The target is a DUF309 domain-containing protein from Bacillales.

Target sequence: MKSSYHPLYVEFFKCYHREEYWEAHEVLEELWQTQRENDFYHGLIQIAAIMHQLKRGKVRGARKLADSAFRYLTPFAPSKDGVAVDEVLAWLKKCLELLPEGIEKMDPGKVEQLGIGTCRLPAL

Starting nanobody, numbered sequentially rather than by an antibody scheme: EVQLVESGGGLVQPGGSLRLSCAASGFTISRSSMSWVRQAPGKGLEWIGRIFRYGTKNYNPSLQSLVTISRDNSKNTLYLQMNSLRAEDTATYYCARGLSIDIDEYYWGQGTTVTVSS

This is the structural model for those sequences.
């Protein structure tokens, strides 16, 4: 039996799993326009934004987003709407531990070597 | 590689209408949110509105009755329809790709100038 999730919520995960992180960000931001106080959507939007920034080596931006996403998503632990929020929070802590402070950008290949990996999200 | 080229500006009389175009290249506008902004002479930037990938539109409340954003995906082109133009609508009008609140990545056109005068 399939859950009755909003089509744009589902599309966010489809874009995310195709590694289309800019597109995923914009898809969920569109849904969020109808619920601007929805911190869960805002936090997930930021997960896609982090992945986009990591791919571009934008480590300062990724760190700021990780800090913010942690605060937005914390109230929804351990899980919400198919997302294992506690696992996402653990991944965000990993970002904050491994991403270097004091620099704006580094080579994307070196970011990949940090072993942060991809934030795991469900395939809805 | 992303380029945005605005056109359709010019001189128009008060009460008139004008449609601006923004031709996009280097990406597919139907897969991205697109915005219009303007800058009146000697003023800061003023956001006009945004159209999202699946058609949701948001407008500046002070301009909402005067403007309509649309796009033609087959031409990869964004439009701004402006009606009942006033002297205070004199500005340079820009289109922009995905003015994201979380990502500091903006692609802007060169702008097209609209002058509303008798």
């Amino acid at each position: 039996m399939k859950s009755s999730y909003h089509p744009l919520y589902v599309e966010f995960f489809k874009c995310y799993h195709r590694e289309e992180y800019w597109e995923a960000h914009e898809v969920l931001e569109e849904l969020w326009q109808t619920q601007r106080e929805n911190d869960f959507y805002h936090g997930l939007i930021q997960i896609a934004a982090i992945m986009h920034q990591l791919k571009r080596g934008k480590v300062r931006g990724a760190r700021k987003l990780a800090d913010s996403a942690f605060r937005y998503l914390t109230p929804f632990a351990p899980s919400k709407d198919g997302v294992a929020v506690d696992e996402v929070l653990a991944w965000l802590k990993k970002c904050l531990e491994l991403l270097p402070e004091g620099i704006e950008k580094m080579d994307p290949g070196k970011v990949e070597q940090l072993g942060i990996g991809t934030c795991r999200l469900p395939a809805l | 590689e992303v380029q945005l080229v605005e056109s359709g500006g010019g001189l128009v009389q008060p009460g008139g209408s004008l449609r601006l175009s923004c031709a996009a290249s280097g990406f597919t506008i139907s897969r991205s949110s697109m915005s219009w902004v303007r800058q009146a002479p000697g003023k800061g930037l003023e956001w006009i509105g945004r159209i999202f990938r699946y058609g949701t539109k948001n407008y500046n409340p002070s301009l909402q009755s005067l403007v309509t954003i649309s796009r033609d995906n087959s031409k990869n082109t964004l439009y701004l329809q402006m009606n009942s133009l006033r002297a205070e609508d004199t500005a340079t009008y820009y289109c922009a790709r995905g003015l994201s609140i979380d990502i500091d990545e903006y692609y802007w056109g060169q702008g097209t100038t609209v002058t509303v005068s008798s």

Every structure and outcome described here is a computed prediction, and none has been measured.

Round 1 makes the binder mutations Y54N and G98W. The predicted hold on the target is far weaker than that of the starting design, which remains the incumbent. In CDR2, Y54 lies against target L8, E11 and E30 and hydrogen-bonds to E11, while G98 in CDR3 only grazes target W22 and E26. The variant cannot be placed reliably, so its contacts are unknown. Asparagine may be too short to replace the ring, or tryptophan too bulky to fit.

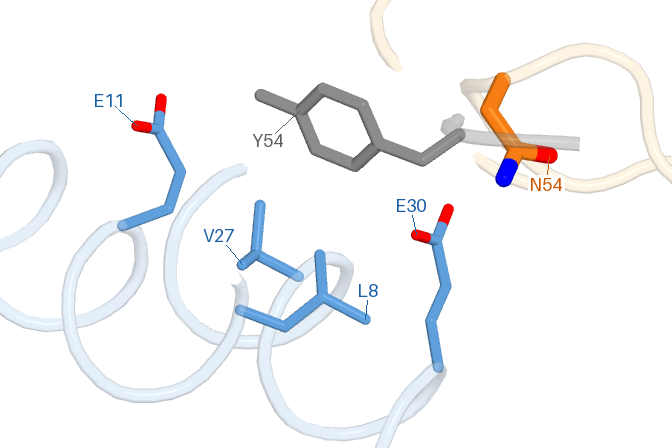
Y54N beside target L8, E11, V27 and E30, with the old side chain gray, the new one orange and target residues blue. These views use one predicted model apiece and draw its polar contacts as dashes; a bond that most other predictions lack is treated as absent in the text.

Round 2 combines F52Y, Y54M and S100I, and modelled binding trails the incumbent's by a wide margin. Binder F52 rests on target E29, E30 and Q33, and binder S100 hydrogen-bonds to target H25. No dependable complex emerges for the variant. Losing the hydroxyls of Y54 and S100 could cost hydrogen bonds, while adding one to F52 could crowd its neighbors.

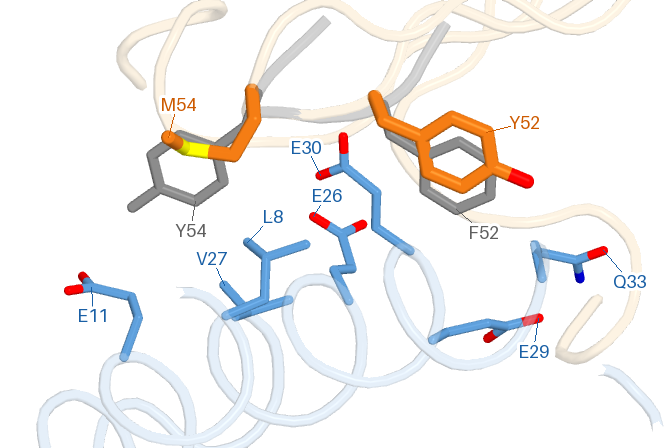
Y54M and F52Y near target L8, E11, E29, E30 and Q33.

Round 3 introduces S33A and S100G, which together favor predicted binding and become part of the incumbent. In CDR1, A33 keeps the backbone hydrogen bond to target E26 and trades serine's side-chain bond for packing. G100 gives up the hydrogen bond to target H25, but neighboring I101 gains backbone bonds to target H25 and E29. Binder R97 also meets target W22, as binder I103 leaves it. Glycine's flexibility may let CDR3 settle closer, though neither mutation is tested alone.

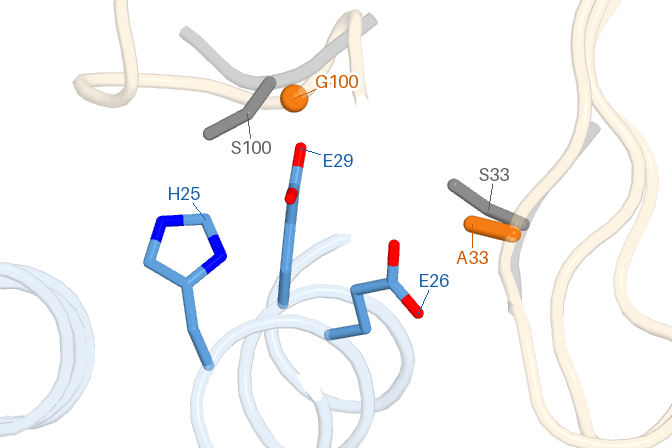
S33A and S100G with target H25, E26 and E29.

In round 4, the Y54R and I101L variant has a much weaker computed hold. The incumbent's I101 nestles against target E29, W32 and H42, and leucine, although equally hydrophobic, branches differently. Arginine at binder position 54 might seem suited to target E11 and E30, but it removes the aromatic ring. With no trustworthy structure for the variant, either change of shape could be responsible.

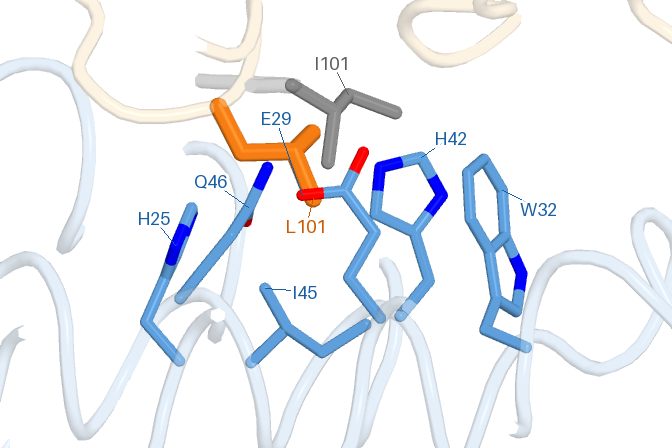
I101L among target H25, E29, W32 and H42.

Round 5 tests R97I with I101N, and expected binding falls far behind the incumbent's. Isoleucine shortens the side chain that leans on target W22, and asparagine puts a polar amide where a hydrocarbon meets target W32 and H42. Lost packing against these rings is a plausible cause, but the variant's placement is too uncertain to confirm it.

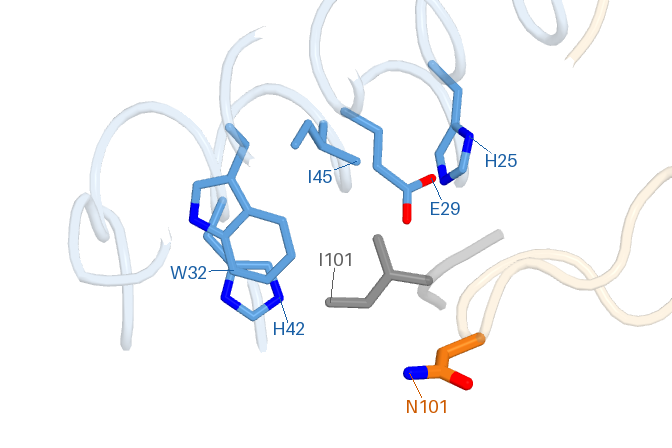
I101N beside target H25, E29, W32, H42 and I45.

Round 6 pairs R53N with R97V, which strongly disfavors binding in the prediction. Binder R53 forms a salt bridge with target E11, and binder R97 touches target W22. No clear binding geometry is found after the change. Both mutations remove long, positive side chains near an acidic surface, so reach and charge attraction may suffer together.

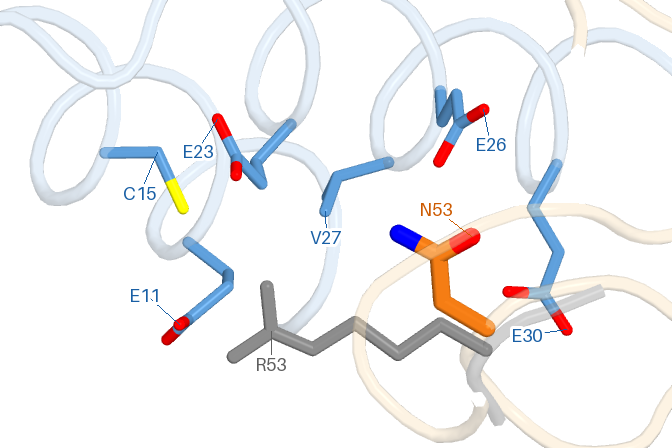
R53N, overlaid on the incumbent's pose, near target E11, C15, E23 and E30.

Round 7 brings G98Q and I101P. The predicted hold is stronger, and this variant becomes the incumbent. Where glycine only brushes target W22, Q98 packs against it and makes a backbone hydrogen bond. P101 exchanges isoleucine's contacts around target H25, E29 and W32 for target W22 and Q53. Binder D102 gains a hydrogen bond to target Q53 and a salt bridge to target K58. Proline's rigid ring may stabilize this new CDR3 arrangement, which apparently outweighs the loss of polar contacts with target E11 and E20.

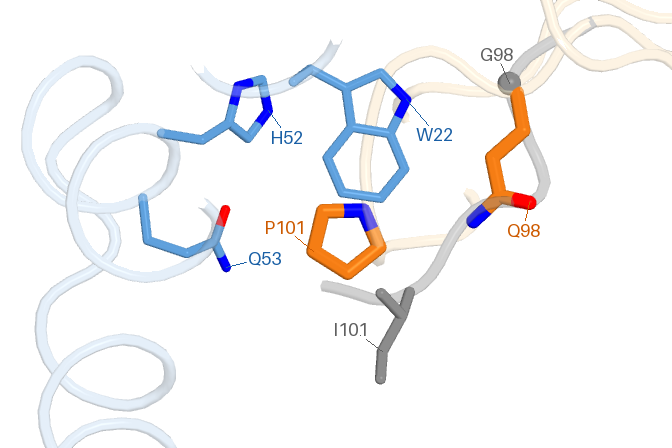
I101P and G98Q with target W22, H52 and Q53, the previous binder superimposed on the new pose.

Round 8 makes R53I and E105R, and computed binding trails that of the incumbent. Binder E105 hydrogen-bonds to target H52 and forms salt bridges with target R56 and K58. R105 still lies against R56 but sets positive charge beside positive charge. Binder D102 and D104 pick up bridges to that arginine, with D104 releasing target K58. At binder position 53, a now loosely engaged arginine gives way to an isoleucine with a backbone bond to target E30. The charge reversal is the likelier cause, though it is not isolated.

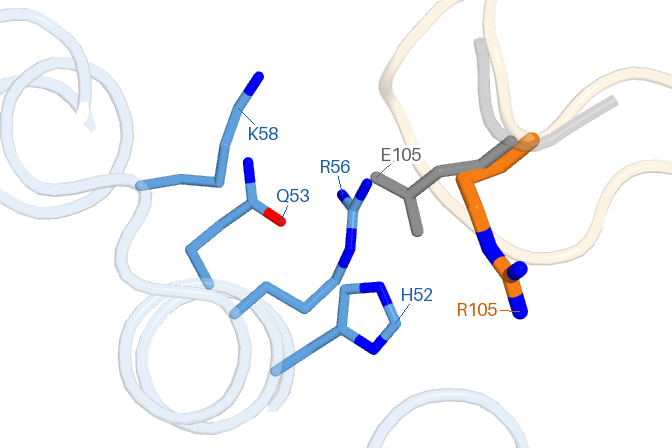
E105R facing target H52, Q53, R56 and K58.

In round 9, P101H and E105F are predicted to disfavor binding heavily. Histidine removes the proline ring that sits on target W22 and Q53, and phenylalanine cannot form salt bridges with target R56 and K58. The variant has no reliable docked position, so damage to loop shape and charge pairing remains an inference.

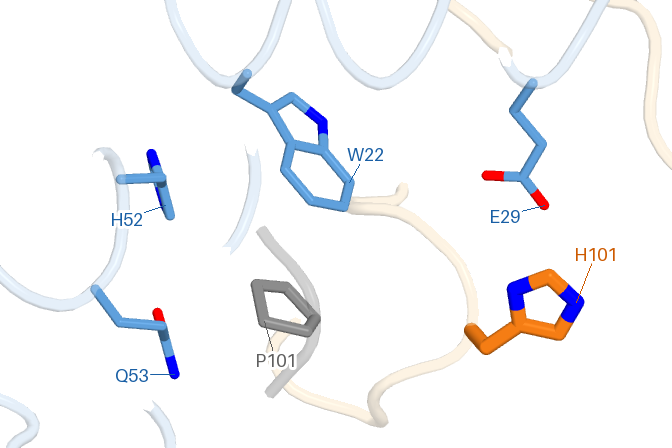
P101H, placed on the incumbent's pose, near target W22, E29, H52 and Q53.

Round 10 combines T56K, N58W and P101L, and the modelled hold is far weaker. Binder T56 hydrogen-bonds to target E30 through both backbone and side chain, and binder N58 bonds to target Q33. Larger residues may not fit these close polar contacts, while leucine lifts proline's constraint on CDR3. No credible complex is available to separate these effects.

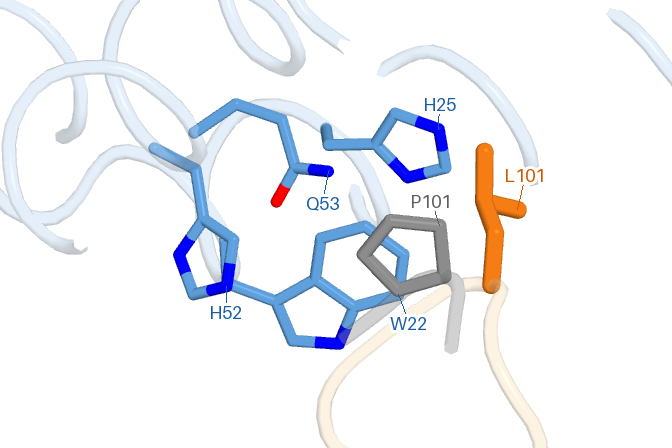
P101L, overlaid on the incumbent's pose, beside target W22, H25, H52 and Q53.

Round 11 tests R53N with T56Q, and predicted binding lags far behind the incumbent's. R53 makes only glancing contacts here, whereas T56 is closely fitted to target E30 and Q33. The new contacts cannot be established. Glutamine may be too long to reproduce threonine's hydrogen bond, although removing the arginine's charge could also matter.

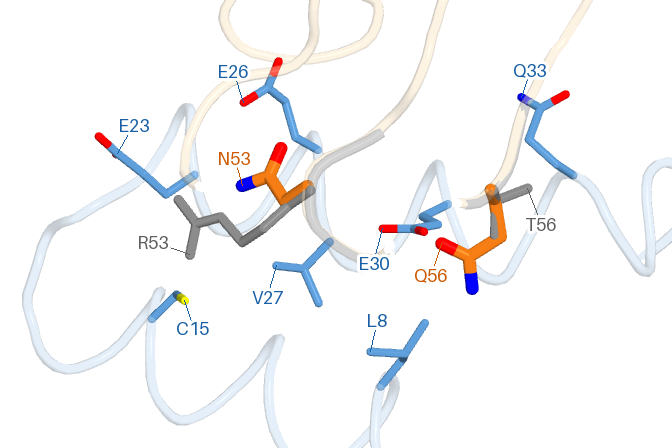
R53N and T56Q, set on the incumbent's pose, near target E23, V27, E30 and Q33.

Round 12 joins R53I to D102L, greatly disfavoring computed binding. I53 again makes a backbone bond to target E30. L102 merely skims target Q53 and K58, where aspartate offers a hydrogen bond and a salt bridge. Binder D104 also loses target K58, and binder E105 moves its hydrogen bond from target H52 to Q53. Since R53I accompanies a smaller loss in round 8, the comparison suggests that D102 is particularly valuable.

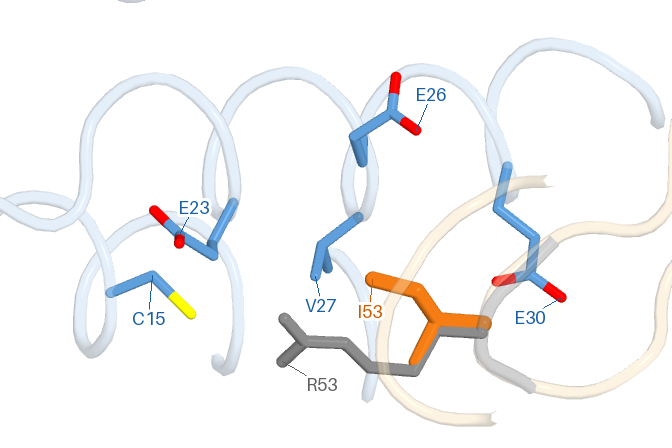
R53I near target C15, E23, E26, V27 and E30.

In round 13, the A33S and G100F variant is expected to hold the target much more weakly. S33 restores the side-chain hydrogen bond to target E26, and F100 spreads over target W22, H25, A49 and H52, where glycine makes little contact. However, the binder shifts: its Q98 and P101 lose target W22, although S32 and R97 now touch that ring, and binder R50 approaches the like-charged target R36. The phenyl ring may displace better contacts than it supplies.

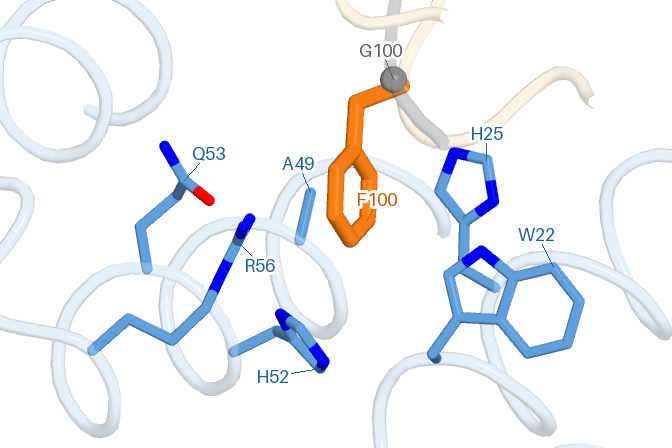
G100F among target W22, H25, A49 and H52, the incumbent superimposed on the variant's pose.

Round 14 introduces I29F, K57T and L99E. Predicted binding surpasses the incumbent's, and all three are carried forward. Binder positions 29 and 57 have no persistent target contact before or after, and E99 keeps leucine's backbone hydrogen bond to target H52. Elsewhere, binder R31 and R53 regain salt bridges to target E20 and E11, respectively, though R31 nears the positive target R18 and binder E105 loses its bond to target H52. The mutated residues' own contacts do not explain the gain, which may be indirect.

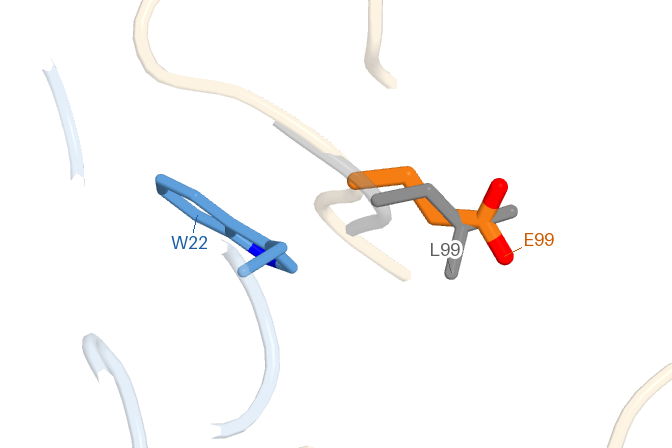
L99E beside target W22.

Round 15 makes R53Y and Y54M, which sharply disfavor modelled binding. Y53 replaces the salt bridge to target E11 with packing on L8 and E11 and a backbone bond to E30. M54 retains target L8 and E30 but loses tyrosine's packing and hydrogen bond with E11. Binder R31 and R97 find new salt bridges, yet binder A33 loses its backbone bond to target E26, and packing on target Q33 thins. CDR2's polar contacts with E11 thus appear hard to replace.

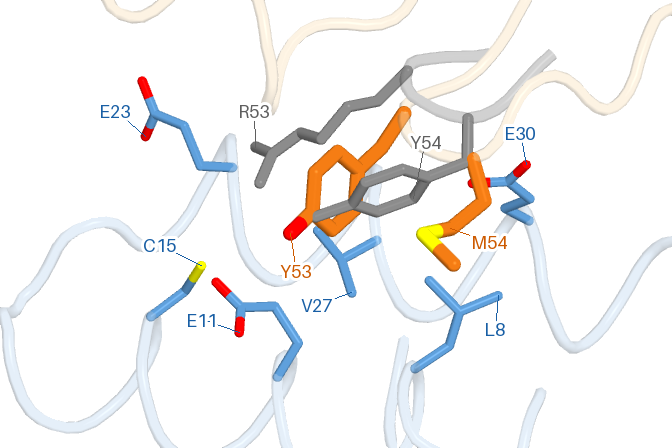
R53Y and Y54M with target L8, E11, V27 and E30.

The best design is the incumbent from round 14, carrying I29F, S33A, K57T, G98Q, L99E, S100G and I101P. It is predicted to bind far better than the starting nanobody, with a confidently modelled interface.

Final sequence: EVQLVESGGGLVQPGGSLRLSCAASGFTFSRSAMSWVRQAPGKGLEWIGRIFRYGTTNYNPSLQSLVTISRDNSKNTLYLQMNSLRAEDTATYYCARQEGPDIDEYYWGQGTTVTVSS

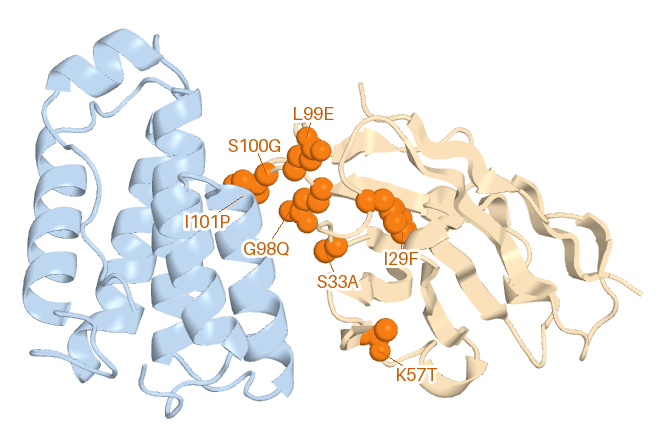
The final complex, with the target pale blue, the binder pale orange and side chains that differ from the start as orange spheres.

The predictions favor a binder that matches two oppositely charged regions of this target. On the acidic side, binder R31, R50, R53 and R97 pair with target E20, E29, E11 and E26, respectively. CDR2 supplies aromatic packing through F52 and Y54, backbone hydrogen bonds to target E30, and compact polar side chains at T56 and N58 for target E30 and Q33. On the basic side, target R56 and K58 are best met by carboxylates at binder positions 102, 104 and 105. Between these regions, the favored combination has small residues at A33 and G100, with Q98 and P101 against target W22.

The predictions argue against replacing binder Y54, enlarging T56 or G100, removing the arginines at 53 and 97, exchanging P101 for histidine or leucine, and swapping the CDR3 acids for hydrophobic or positive residues. Because all these mutations come in combinations, each preference is an inference. Throughout, added packing appears useful only when enough of the surrounding hydrogen bonds and charge pairs survive it.